# Mutating a minibinder against a bacterial DUF4145 domain-containing protein

Target sequence: MPESTFFSAQQLASGLQRIVDDSLKPSSEIAPSRGEPVIYMAMVRGTRGYIEKVSHQINGTYANGWYDACAVMLRRLLETLIIECYEAHGIEKRIKDSDGNYFFLRDLVDVAIKETSWTLGRNVRSALPKLKDIGDKSAHSRRYNAHREDIDKLSREVRDVIQELLVLAKLK

Starting binder: SSRRYLRLIRFLRRLLREVKEIERALERTVRGNKDKQPSAREALARIRAAKKKIQKALRILKRAYRRSQ

The predicted pose of the binder on its target:
Amino acid sequence: MPESTFFSAQQLASGLQRIVDDSLKPSSEIAPSRGEPVIYMAMVRGTRGYIEKVSHQINGTYANGWYDACAVMLRRLLETLIIECYEAHGIEKRIKDSDGNYFFLRDLVDVAIKETSWTLGRNVRSALPKLKDIGDKSAHSRRYNAHREDIDKLSREVRDVIQELLVLAKLK
Amino acid sequence: SSRRYLRLIRFLRRLLREVKEIERALERTVRGNKDKQPSAREALARIRAAKKKIQKALRILKRAYRRSQ
């Protein structure tokens, strides 16, 4: 019965990403009431379904005033995009630990800046270090609460980085 | 092969970490501000249900992996 056990676990796993992607789906009718969205959806349209969904969740959490969730989702998007860059270049072994697990954002940023397989634009080289701790306090600190300004002060850097990482990952 | 079990286990472990981070962020939103809206509680409930499903899948895969050794 090892094959049927693997098949059952594989089926469960294949659906779980979709379940997570849908768990922060606010009402589709919620418009940004606080100015510009964090992610311009035109930037991510046609890239990957997961990237589009995470981007919608970033904007939805921001519109709802859920700034800790917004910061954590930004962290997830940045990790995903850096990993996509490494996979697109066939060098993802450089971002795995000895157990085969991908690095988290802080280490991903540190290695991506030094990566010899590409040249980052000046804006992105300066922006990436500013973003490497995004969402960390919201995920792990006992007494932290994010505010709108914590997101807004990084929004230009976030947009610049996402735009270049999408090109580097060959998704645009 | 045991390699395909390890790939699924790694995938789900990373997904579980992400879900736990989202859960903690939503808990702060629900506890830490005046806005205790039903939509935030509903999102928290959905993420907690997803967490339990991921934990179940990991138990199944880890057991199957041990058996494949």

All structures here are models, and the effects on binding are computed estimates that no experiment has tested.

## Trial 1: E18R + I22L + L61N

Binder E18 forms a salt bridge with target R76, I22 touches target L24 and M73, and L61 meets target A9. What does E18R + I22L + L61N do?

Predicted affinity falls sharply, and the starting design remains the incumbent, the best so far. No reliable pose emerges. Repulsion between R18 and target R76 may contribute, as may the polar N61, but the effects cannot be separated.

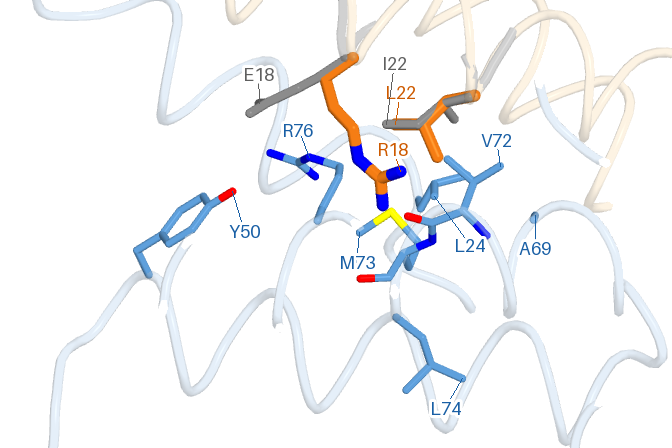
I22L and E18R laid onto the earlier pose near target L24, M73 and R76, with old side chains gray, new ones orange and target residues blue. These views use one predicted model apiece and draw its polar contacts as dashes; only those that persist from model to model count as bonds in the text.

## Trial 2: G32K

G32, in the binder's first helix, has no steady partner on the target. Does lysine make a difference?

Predicted binding is improved, and G32K is kept. K32 only grazes target N145, A146 and H147, while binder Q37 gains hydrogen bonds to target W66 and the N64 backbone. The benefit may be indirect, with the helix steadied by losing a flexible glycine.

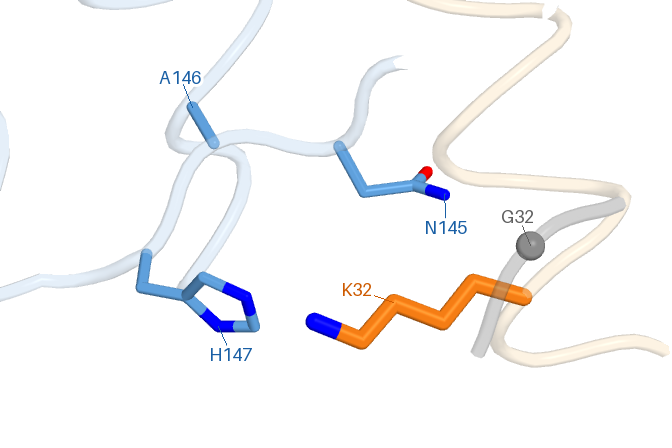
G32K near target N145, A146 and H147.

## Trial 3: L8M + L15M + S39A

Binder L8 rests on target F6, A9 and Q10, L15 on target L16, Q17 and V20, and S39 on target W66. How do two methionines and an alanine fare?

They are expected to reduce affinity, so the incumbent stays. M8 loses target A9, M15 retains only target L16, and A39 touches target S27 instead of W66. Branched leucines may fit this surface better, though S39A could share the blame.

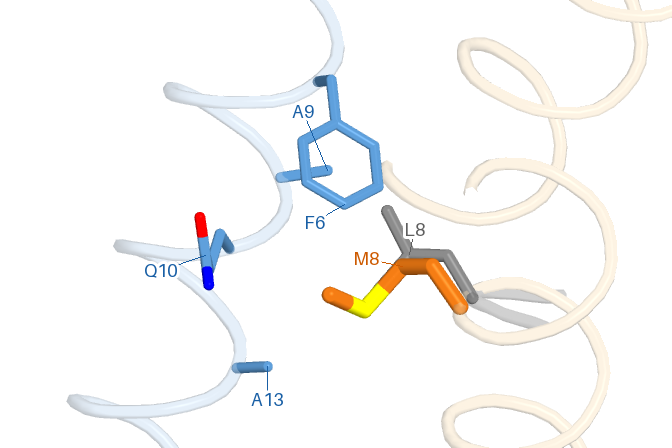
L8M beside target F6, A9, Q10 and A13.

## Trial 4: I22L + L26M + A64I

Binder I22 contacts target L24 and M73, L26 contacts target L24 and W66, and A64, in the second helix, brushes target T5. What comes of exchanging these nonpolar residues for others?

Predicted affinity rises, and all three mutations carry forward. L22 lies against target V72 and M73, M26 keeps the leucine's partners, and I64 still scarcely reaches target T5. Better hydrophobic fit is plausible, but no single mutation can be credited.

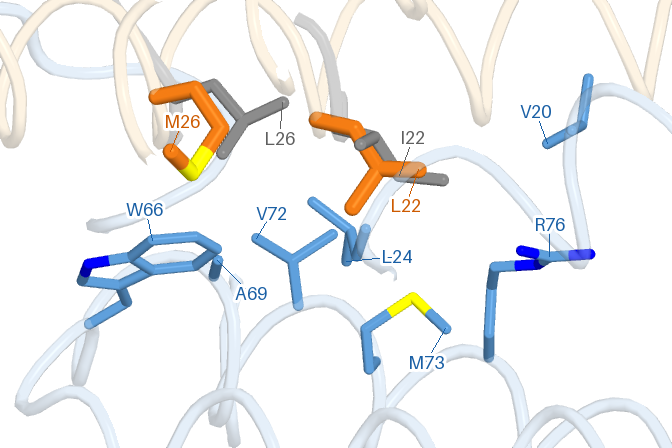
I22L and L26M among target L24, W66, V72 and M73.

## Trial 5: R17Q + E21D + A50G

Binder R17 pairs with target E79 and touches F104, close to the target's like-charged R75. Binder E21 skims target V72, and A50 skims target I19 and V20. What if all three are shortened?

Predicted binding is reduced, and the mutations are dropped. Q17 keeps target F104 but loses the salt bridge, D21 pairs with target R75 and touches A139, and G50 grazes target I19. The new ion pair may not offset the other changes, which include a helix-weakening glycine.

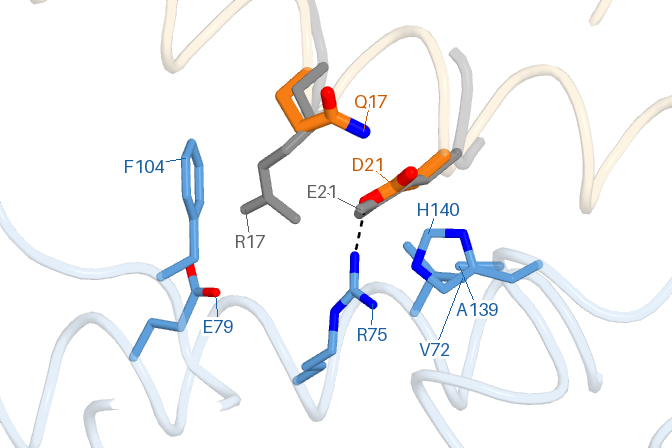
E21D and R17Q near target R75, E79, F104 and A139.

## Trial 6: R28K

In the incumbent, R28 lies against target D68. Does a different positive side chain matter?

The mutation is expected to enhance affinity and joins the incumbent. K28 forms a salt bridge with target D68 and hydrogen bonds to the target backbone at K137, S138, S141 and Y144. Binder E21 also regains a hydrogen bond to target H140. Lysine's compact ammonium group probably fits this cluster of oxygens better than arginine's broad tip.

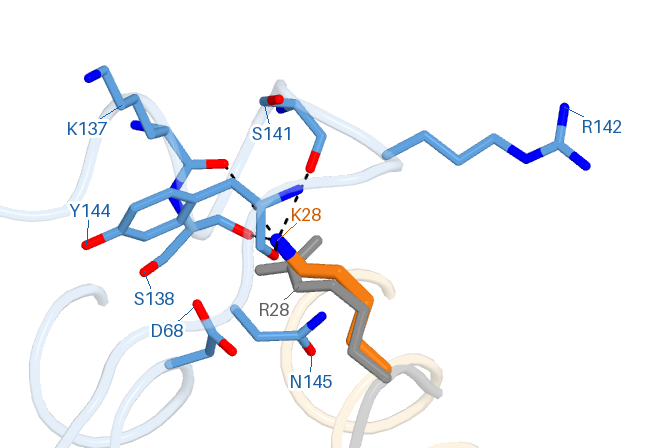
R28K with target D68, K137, S138, S141 and Y144.

## Trial 7: E42A

E42, in the binder's second helix, makes no lasting target contact. What does removing its charge do?

Predicted binding is essentially unchanged, and E42 stays. A42 finds no partner either, suggesting that this position contributes little to the interface.

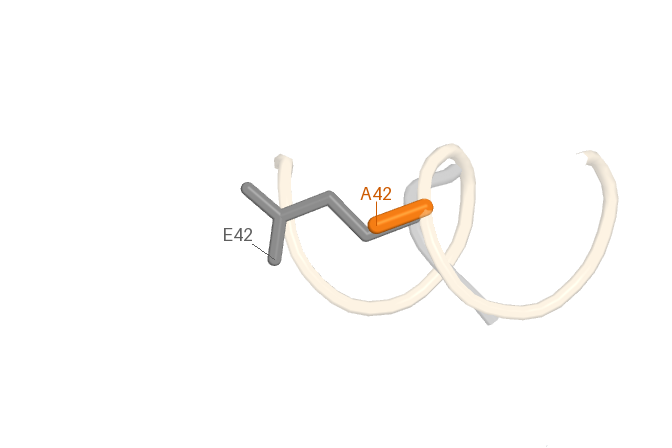
E42A, with no target residue close enough to draw.

## Trial 8: A25Q

Binder A25 sits against target D68 and A69. How does a longer, polar side chain fare?

Predicted affinity drops steeply, so alanine stays. The variant cannot be placed with confidence. A likely explanation is that the space accommodates a methyl group but not glutamine.

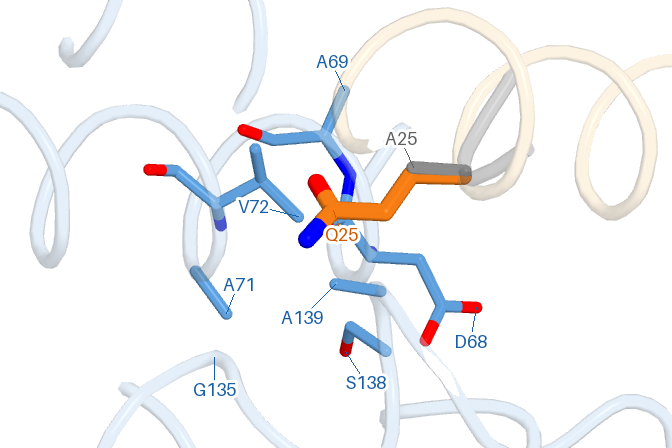
A25Q laid onto the earlier pose near target D68, A69, V72 and S138.

## Trial 9: R17I

Binder R17 bridges to target E79 and contacts target F104, with target R75 nearby. What happens with isoleucine?

Predicted affinity holds about level, and the incumbent stands. I17 keeps the contact with target F104. Relief from repulsion by target R75 may balance the lost salt bridge.

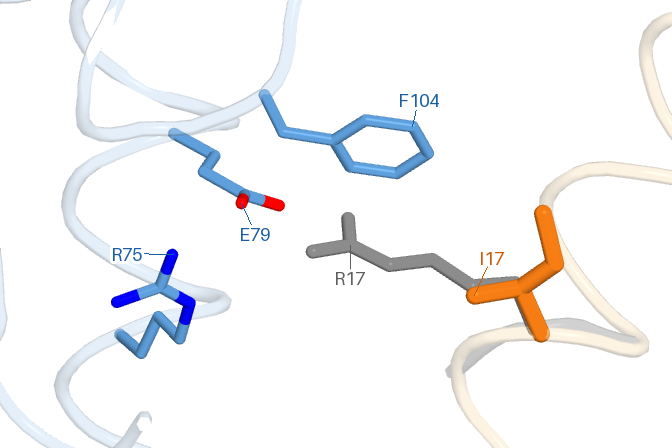
R17I beside target R75, E79 and F104.

## Trial 10: L22Y

Binder L22 nestles among target L24, A69, V72 and M73. What does an aromatic ring do here?

Predicted binding is about the same, and leucine is retained. The binder adopts a different pose, however, with Y22 touching target V72, R76 and E79 and hydrogen bonding to target R75 and E79. These contacts may compensate for the lost packing.

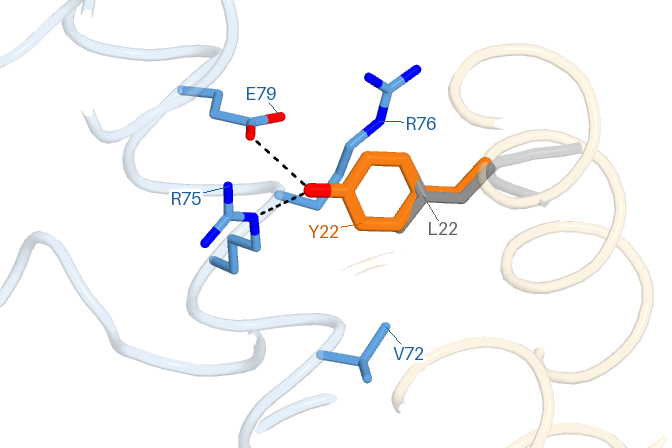
L22Y near target V72, R75, R76 and E79, with the old binder laid onto the new pose.

## Trial 11: A40W

A40, early in the binder's second helix, touches target W66. What follows when it becomes tryptophan?

The mutation is expected to reduce affinity greatly and is discarded. W40 hardly reaches target W66, and binder R24, M26 and K28 each lose contact with a target partner. The bulky ring probably disturbs the close fit of the helices on the target.

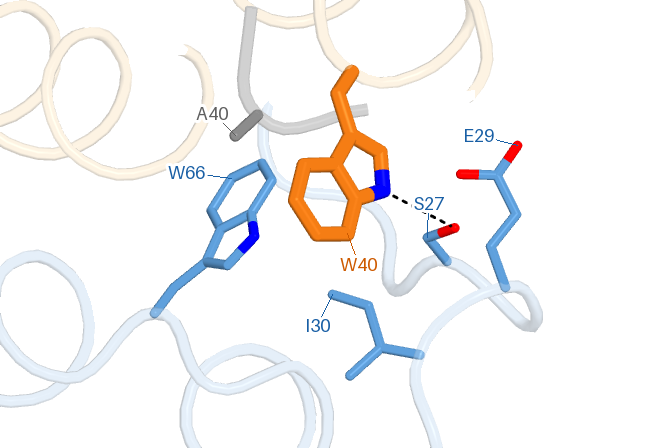
A40W near target S27, E29, I30 and W66.

## Trial 12: R14M + R17M + R46S

Binder R14 and R17 both engage target E79 and F104. R14 also hydrogen bonds to the target backbone at Y102 and F103, as binder R46 does at S23. What does replacing these arginines do?

Predicted binding is severely reduced, with no dependable pose, and the incumbent remains. Because R17I is tolerated, suspicion falls on losing R14, R46 or both partners of target E79 at once.

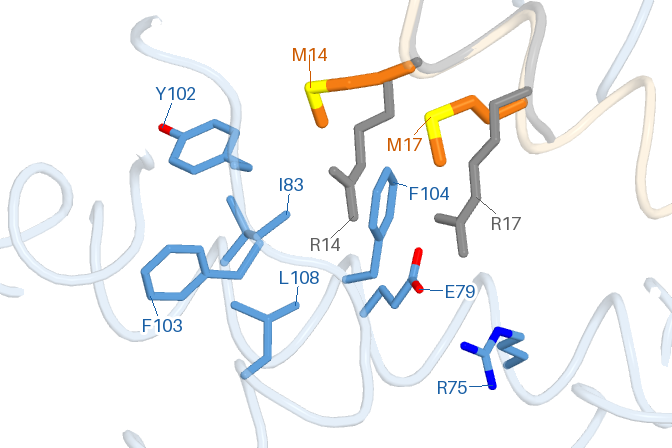
R14M and R17M laid onto the earlier pose near target E79, Y102, F103 and F104.

## Trial 13: I64F

Binder I64 now touches target M1. Does phenylalanine change the picture?

Predicted affinity barely moves, so I64 stays. F64 reaches target T5 as well as M1, but extra packing at this edge seems to add little.

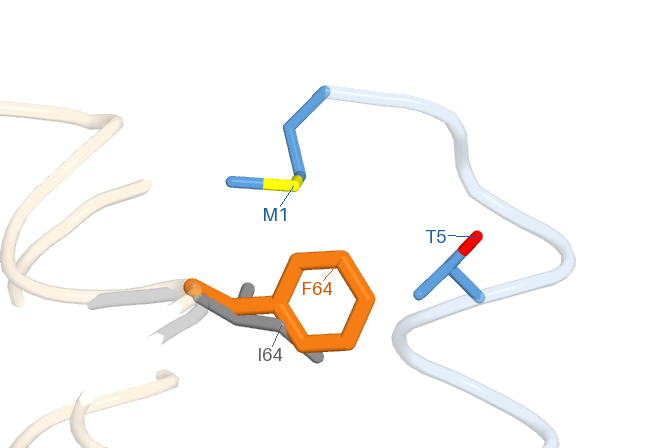
I64F beside target M1 and T5.

## Trial 14: T29I

Binder T29 leans on target W66. What happens when this side chain becomes fully nonpolar?

No clear change in affinity is expected, and T29 is retained. I29 also contacts target W66, suggesting that either branched side chain serves and the hydroxyl is dispensable.

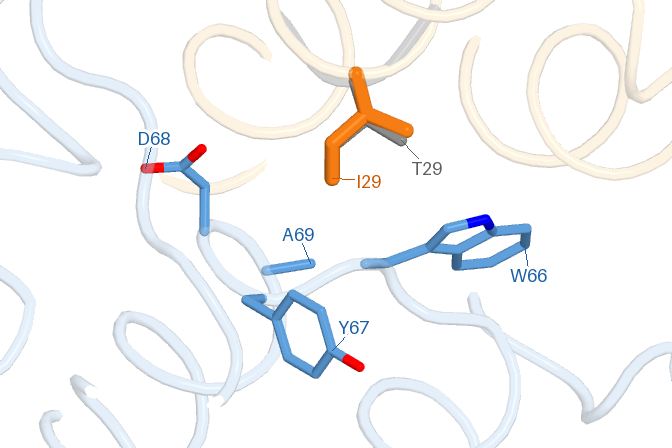
T29I near target W66, Y67, D68 and A69.

## Trial 15: E18F + S39E + A43T

Binder E18 pairs with target R76 but lies near the target's negative E79. Binder S39 and A43 touch target W66, and A43 also meets target L24. How does this combination fare?

Predicted binding is much as before, and the incumbent is kept. F18 contacts target V20, V72, M73 and R76, while E39 and T43 keep their predecessors' partners. The ring's packing may offset the salt bridges lost at binder positions 17 and 18.

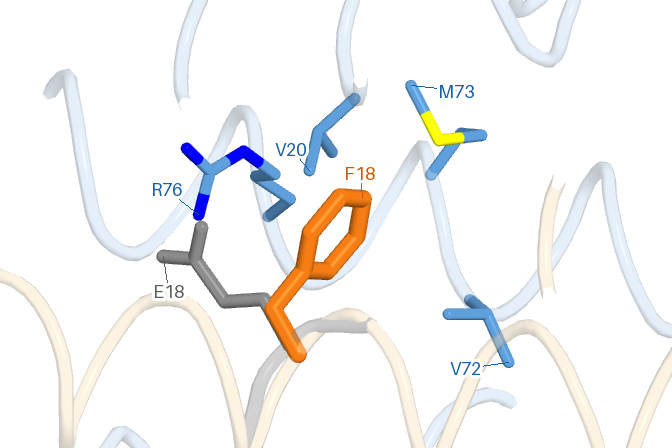
E18F among target V20, V72, M73 and R76.

## Trial 16: K28I

Binder K28 links target D68 with the target backbone around S138. What does a branched, nonpolar residue do in its place?

Predicted affinity falls, and lysine stays. I28 touches only target A139, the pose shifts, and binder R14 loses its salt bridge to target E79. Lysine's polar network probably helps position the whole helix.

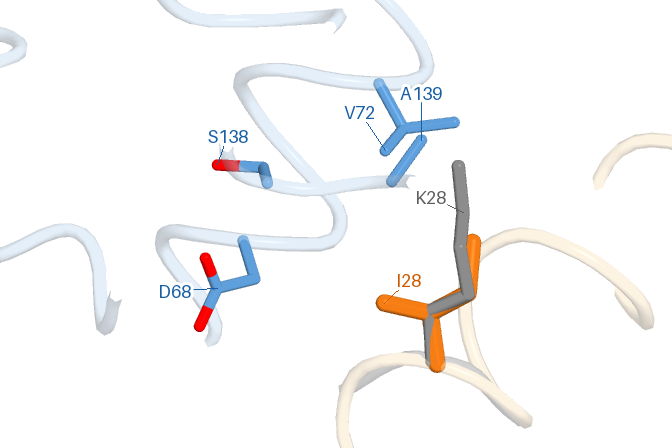
K28I near target D68, S138 and A139, with the old binder laid onto the new pose.

## The final design: I22L + L26M + R28K + G32K + A64I

The best design comes from trial 6. Its interface is modeled with confidence, and its predicted binding is greatly improved over the start.

Final binder: SSRRYLRLIRFLRRLLREVKELERAMEKTVRKNKDKQPSAREALARIRAAKKKIQKALRILKRIYRRSQ

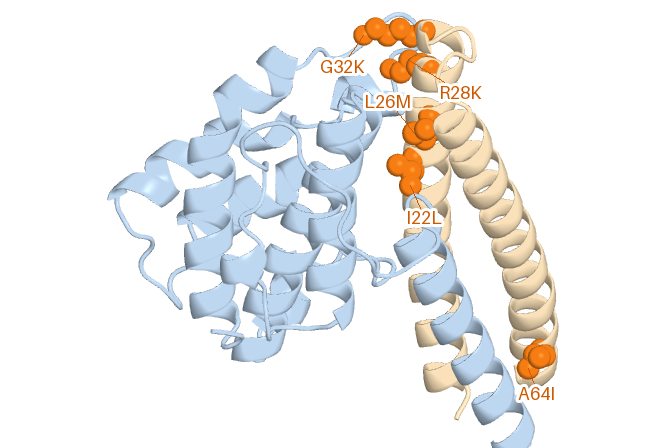
The final complex, with the target pale blue, the binder pale orange and the mutated side chains as orange spheres.

## What this target wants from a binder

The predictions favor a first helix with a nonpolar face: L8 against target F6, L15 against target L16 and V20, and L22 and M26 around target L24. Binder T29, Q37, A40 and A43 gather around target W66.

They also favor well-placed positive groups. The clearest is lysine at binder position 28, between target D68 and nearby backbone oxygens. Binder R14, at target E79, and R46, at target S23, look worth keeping, though neither is tested alone. Lysine is preferred to glycine at position 32.

Binder positions 17, 29, 42 and 64 tolerate the single mutations tried. The predictions argue against enlarging A25 or A40, making position 28 nonpolar, or removing R14, R17 and R46 together. More tentatively, they disfavor a positive residue at position 18, facing target R76.